A phenylalanine juts from a β-strand of this target, a GNAT family N-acetyltransferase from Clostridium, with a second one just two positions along. Our 76-residue minibinder starts out lying right across them.

Target: MEIEILIRAMEESDLQHVLSLRNIDSNSVVSKNFYKKEVLMNYLKRNPKVSSVACTVEGKIIGFLLCGHDGIRGFIYHIAVYDKYEIRRISKIMVDRSLSELKKVGINTGFIFTQNSTFDLEEFWHSIGWTVIPDKTSEENI

Starting binder: MDRFIINVFFIGEKDGKLVVEGAPFYYPEDSDELSEEEEEEFQDMAKILSELAEEAKDLEEFQEKLEEYLELSEEN

The binder's first strand pairs with the target strand carrying those rings, Phe111 and Phe113. Its second strand pairs with the target around Thr131 and Ile133, and two helices add side-chain contacts. All structures and binding outcomes here are computed by a predictive model, not measured. Each candidate applies its changes to the best binder so far, the incumbent.

Q: How would you characterise the binding of M45I/L59Y/E74Y?

A: Impaired, by prediction. Tyr74 reaches the target's Asn33, Phe34 and Val39, while Tyr59 keeps the contact with its Gln115. But the shorter, branched Ile45 loses the target's Phe113, and binder Leu72 slips off its Val30 and Phe34. Those losses may outweigh the new packing.

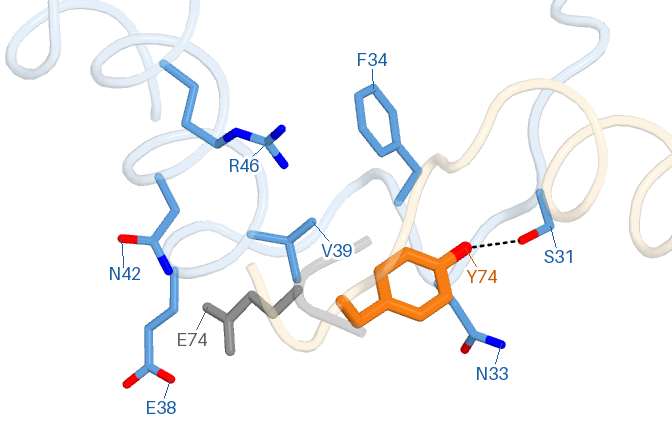
E74Y, with the old side chain in gray, the new in orange, and target residues including Asn33, Phe34 and Val39 in blue. Dashes in these pictures mark polar contacts in a single prediction; the text follows the consensus of the predictions, so the two can differ.

Q: Would F4L/L59D bind better or worse than the incumbent?

A: Neither; the prediction is about the same. Leu4 keeps the target's Leu99 and Lys103 but gives up Leu102, Ile107 and Trp130. Asp59 replaces packing on the target's Gln115 with a hydrogen bond, which may compensate.

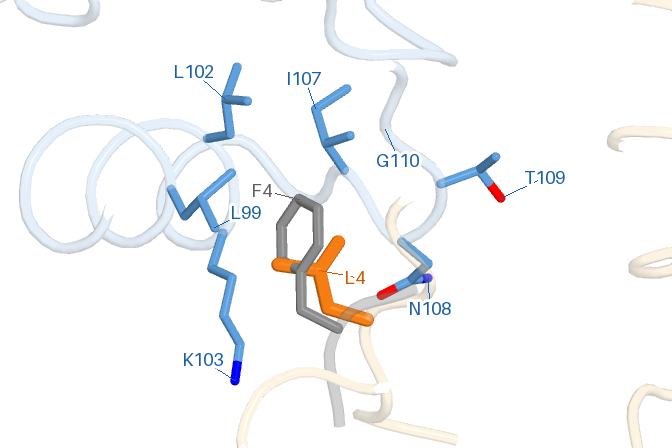
F4L beside the target's Leu99, Leu102, Lys103 and Ile107.

Q: Better, worse or tie for F9A/E67N/L72R?

A: Far worse in the prediction. The model cannot place this binder reliably, so only the old contacts offer clues. Phe9 lay against the target's Phe111 and Phe113, Glu67 hydrogen-bonded to its Ser31, and Leu72 nestled among its Phe34, Tyr43 and Tyr77. Removing a ring and putting charge among aromatics could both hurt.

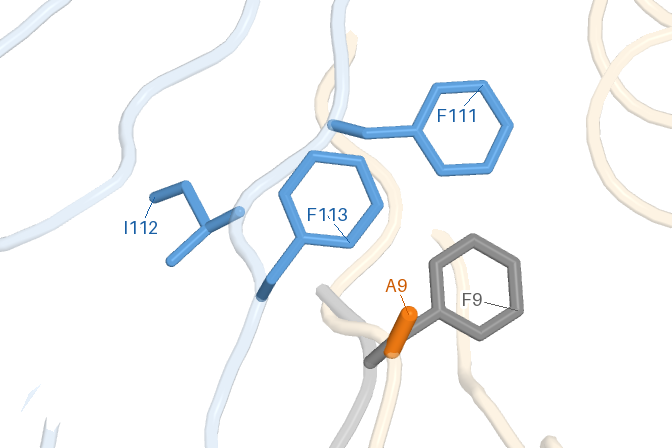
F9A with the target's Phe111, Ile112 and Phe113.

Q: What does R3T/F9T/Y26I do to binding?

A: It impairs predicted binding. Position 3 stays peripheral. Thr9 and Ile26 preserve their backbone hydrogen bonds but lose packing on the target's Phe111 and Thr131, respectively. Strand pairing alone seems insufficient.

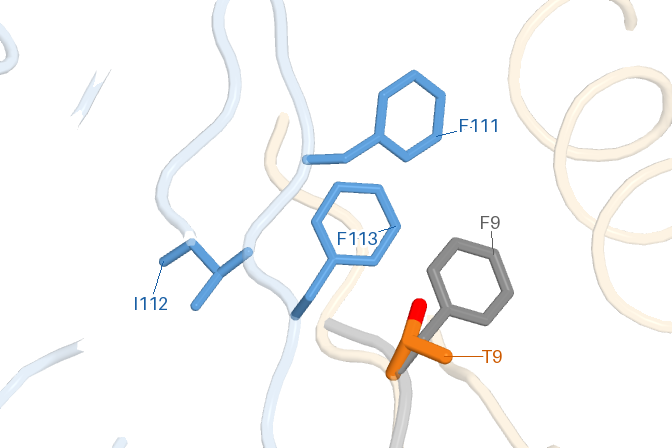
F9T against the target strand from Phe111 to Phe113.

Q: Does F4M/E39T/L49I bind better or worse?

A: About the same, the model says. Flexible Met4 retains the target's Leu99, Leu102 and Ile107, and Ile49 still meets its Phe113. Thr39 drops the salt bridge to the target's Lys136, which therefore looks dispensable here.

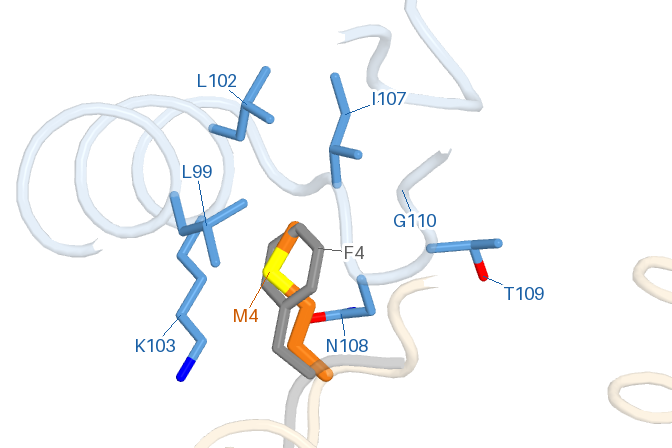
F4M near the target's Leu99, Leu102 and Ile107.

Q: Which tag fits D2W/E71Y: better, worse or tie?

A: A predicted tie. Both original residues only graze the target. Trp2 now rests on the target's Lys103, while Tyr71 hardly reaches its Arg46. Big rings at the rim apparently add little.

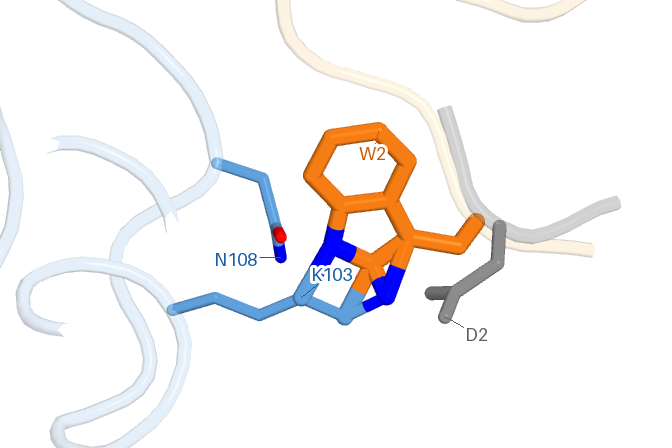
D2W alongside the target's Lys103 and Asn108.

Q: How does binding respond to L49F/E71Q/L72M?

A: It is predicted to weaken. Phe49 adds the target's Phe111 to its Phe113 contact, but binder Met45 loses Phe113, perhaps crowded out. Met72 lacks leucine's contact with the target's Tyr43 and the backbone hydrogen bond to its Arg46. Gln71 remains marginal.

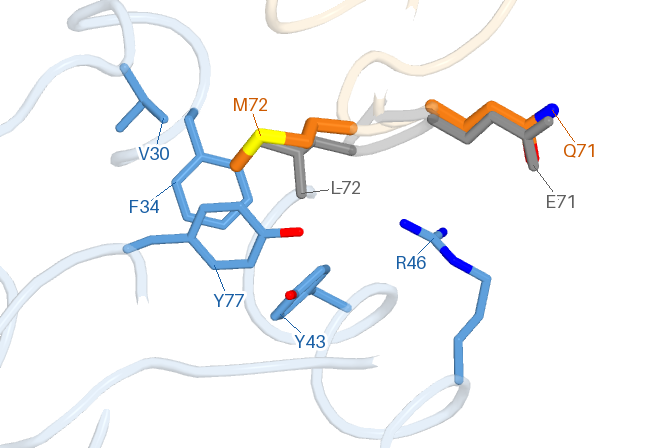
L72M and E71Q with the target's Phe34, Tyr43, Arg46 and Tyr77.

Q: Would P24L/E41K/L66H bind better or worse than the incumbent?

A: Worse, as modelled. Leu24 keeps its backbone bond to the target's Ile133 but stops packing there. Lys41 hydrogen-bonds to the target's Asn108 instead of Thr109, and His66 moves from its Val29 to Phe113, where a polar ring may fit poorly. No single culprit stands out.

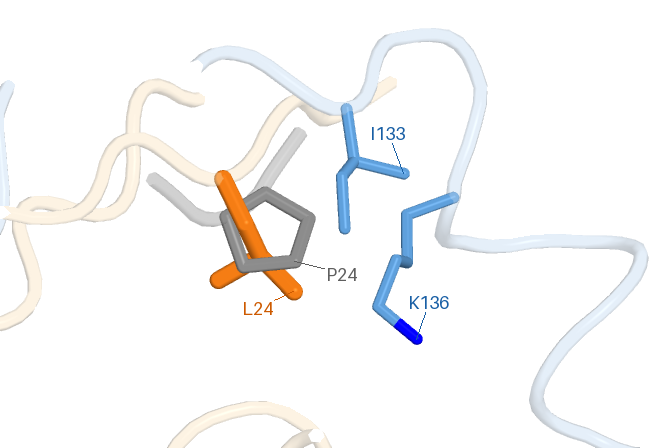
P24L next to the target's Ile133 and Lys136.

Q: Better, worse or tie for F25Y/Q63A?

A: Far better by prediction, making this the new incumbent. Tyr25 stays against the target's Glu122, Trp125 and Val132, a mixed patch suited to a ring with a polar tip, though it loses Trp130. Ala63 sheds hydrogen bonds to the target's Ser28 and Gln115 while keeping Val29 and Val30.

The smaller side chain may let the helix settle: binder Leu66 now reaches the target's Phe113, and binder Tyr69 hydrogen-bonds to its Arg73. Neither change can claim the credit alone.

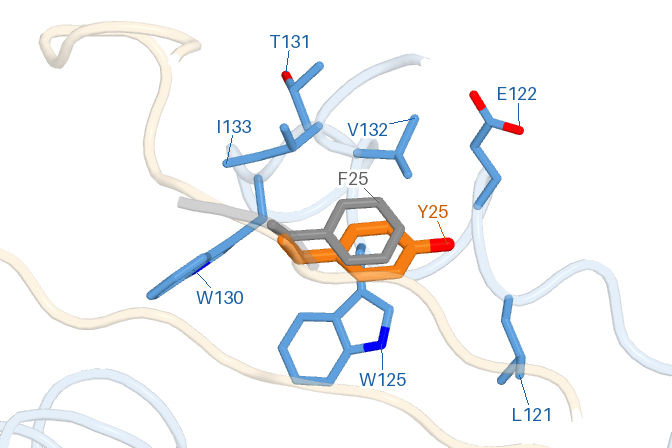
F25Y among the target's Glu122, Trp125, Trp130 and Val132.

Q: How would you describe the binding of I6L/D32S?

A: Impaired, in the model. Leu6 keeps the target's Ile112, Trp125 and Trp130 and adds Gly110 and Phe111, while Ser32 stays peripheral. Binder Tyr69 loses its hydrogen bond, but the contacts offer no clear explanation.

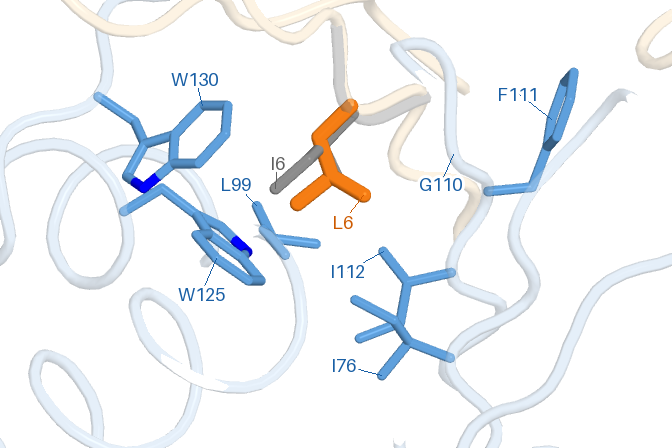
I6L with the target's Ile112, Trp125 and Trp130.

Q: Should F9Y/D32N bind better or worse?

A: Far worse, according to the prediction. Tyr9 retains phenylalanine's contacts, Asn32 remains on the fringe, and binder Tyr69 again loses its hydrogen bond. The new hydroxyl may sit badly beside the target's Phe111 and Phe113, although the contacts cannot confirm that.

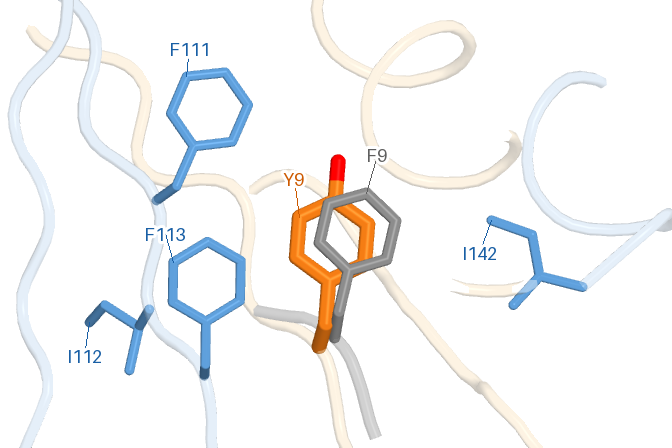
F9Y near the target's Phe111, Phe113 and Ile142.

Q: Is N7H/V8Q/Y27N better, worse or a tie?

A: A computed tie. His7 preserves the strand pairing. Gln8 keeps the target's Ile112, reaches Leu121 and hydrogen-bonds to Trp125, while Asn27 loses its Gly129 but holds Trp130. These positions seem to accept polar side chains.

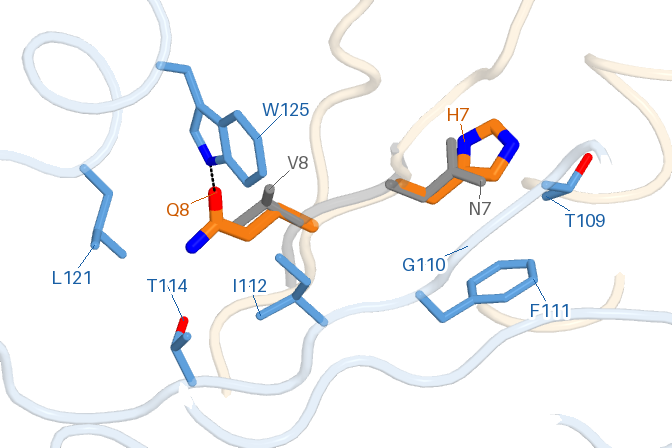
N7H and V8Q with the target's Phe111, Ile112, Leu121 and Trp125.

Q: What happens to binding with D2E/L49F?

A: Predicted binding falls sharply. Glu2 remains at the edge. Phe49 again touches both of the target's rings, Phe111 and Phe113, while binder Ile6 loses the target's Ile112. Both candidates carrying L49F have lost ground, suggesting that its bulk disturbs nearby packing.

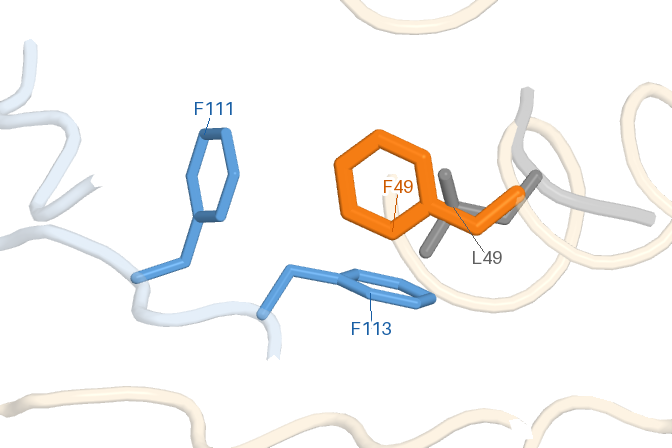
L49F facing the target's Phe111 and Phe113.

Q: Would Y25R/L66I bind better or worse than the incumbent?

A: Worse, the model expects. Ile66 keeps the target's Phe113, but Arg25 abandons its Glu122 and Trp125 and takes over binder Ala-free pairing with Ile133 from Pro24. The strand appears to slip by one residue, perhaps for want of its aromatic anchor.

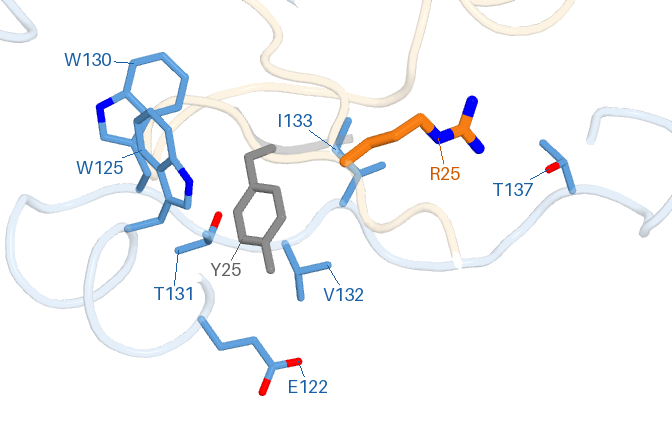
Y25R with the target's Glu122, Trp125 and Ile133.

Q: Better, worse or tie for V20L/A46L?

A: Far worse, as predicted. Position 20 makes no lasting target contact either way, and Leu46 loses alanine's contact with the target's Ile142. Binder Met45 also leaves the target's Phe113. The extra bulk may distort the binder's own fold.

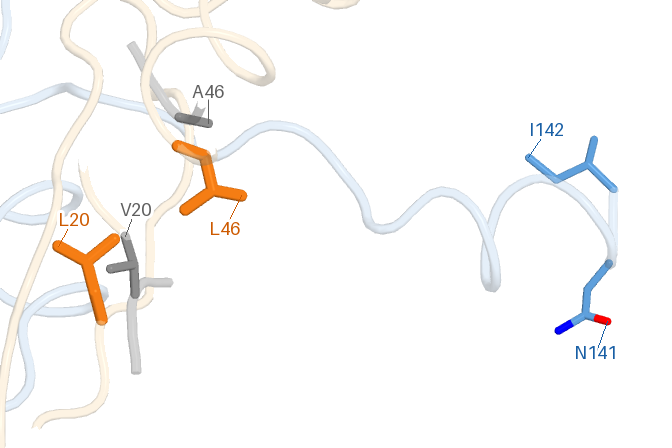
V20L and A46L with the target's Asn141 and Ile142.

Q: How would you characterise the binding of F10M/P24A/Y26Q?

A: Improved, by prediction, so this becomes the incumbent. Met10 keeps the target's Thr114 and Asn116, trading Gln115 and Ser117 for hydrophobic Leu121. Ala24 holds the pairing with the target's Ile133. Gln26 retains tyrosine's contacts and adds a hydrogen bond to the target's Thr131. Any of these could contribute.

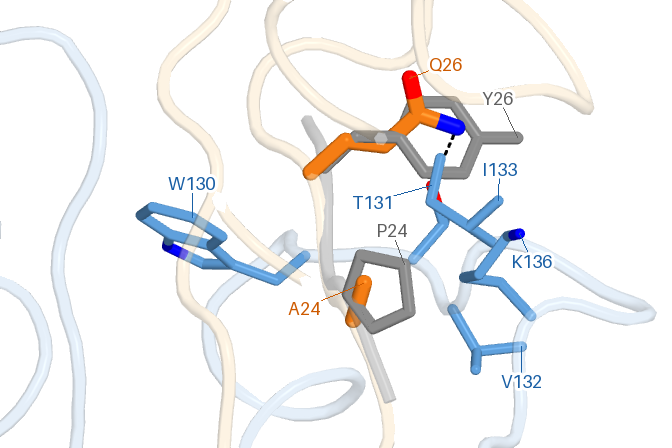
Y26Q and P24A along the target's Thr131, Val132 and Ile133.

Q: Does D2L/E54K bind better or worse?

A: Neither; predicted binding hardly moves. Leu2 exchanges a backbone hydrogen bond to the target's Lys103 for packing on its Asn108, and position 54 stays clear of the target despite the charge reversal.

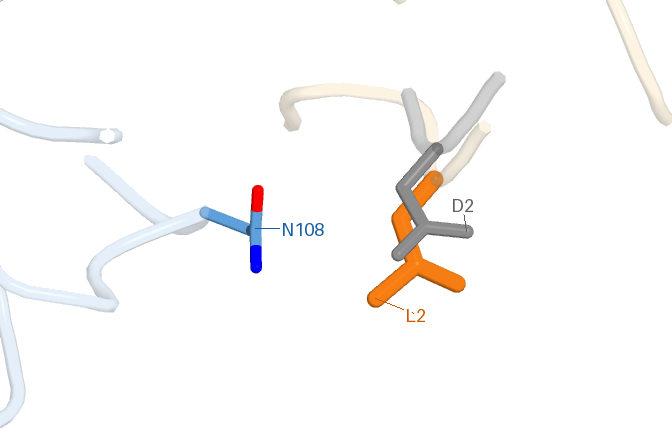
D2L beside the target's Asn108.

The best design overall carries F25Y/Q63A and F10M/P24A/Y26Q. It has a confidently modelled interface and is predicted to bind far better than the start.

Final binder: MDRFIINVFMIGEKDGKLVVEGAAYQYPEDSDELSEEEEEEFQDMAKILSELAEEAKDLEEFAEKLEEYLELSEEN

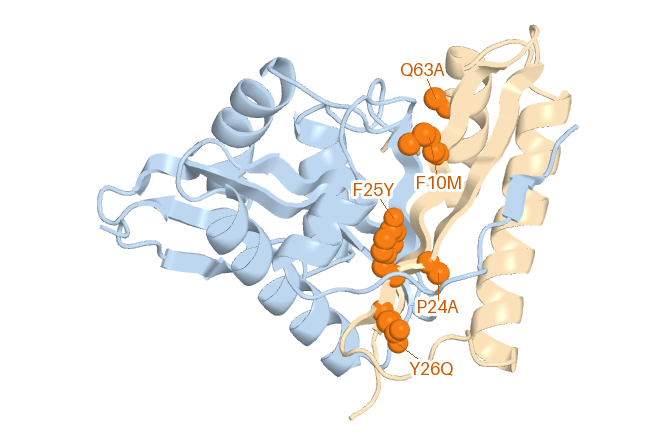
The final complex, with the target pale blue, the binder pale orange, and side chains that differ from the start as orange spheres.

So what does this target want? The predictions favor two paired strands, with binder positions 5 to 11 along the target's Asn108 to Thr114, and positions 24 and 26 against its Ile133 and Thr131. Around the target's Phe111 and Phe113, they favor closely fitted hydrophobic side chains: the binder's Phe9, Met45, Leu49, Leu66 and Leu70.

They also favor binder Tyr25 against the target's Trp125, Leu72 in its aromatic patch, and a hydrophobic residue at position 4 beside its Leu99. Small residues at 24 and 63, methionine at 10 and glutamine at 26 belong to the favored combinations, though none was tested alone.

The same predictions, all from grouped changes, caution against replacing the binder's Phe9 or Leu72, putting arginine at 25, or adding bulk at 49 or at 20 and 46 together. Extra contacts alone do not earn a better prediction here; fit appears to matter more.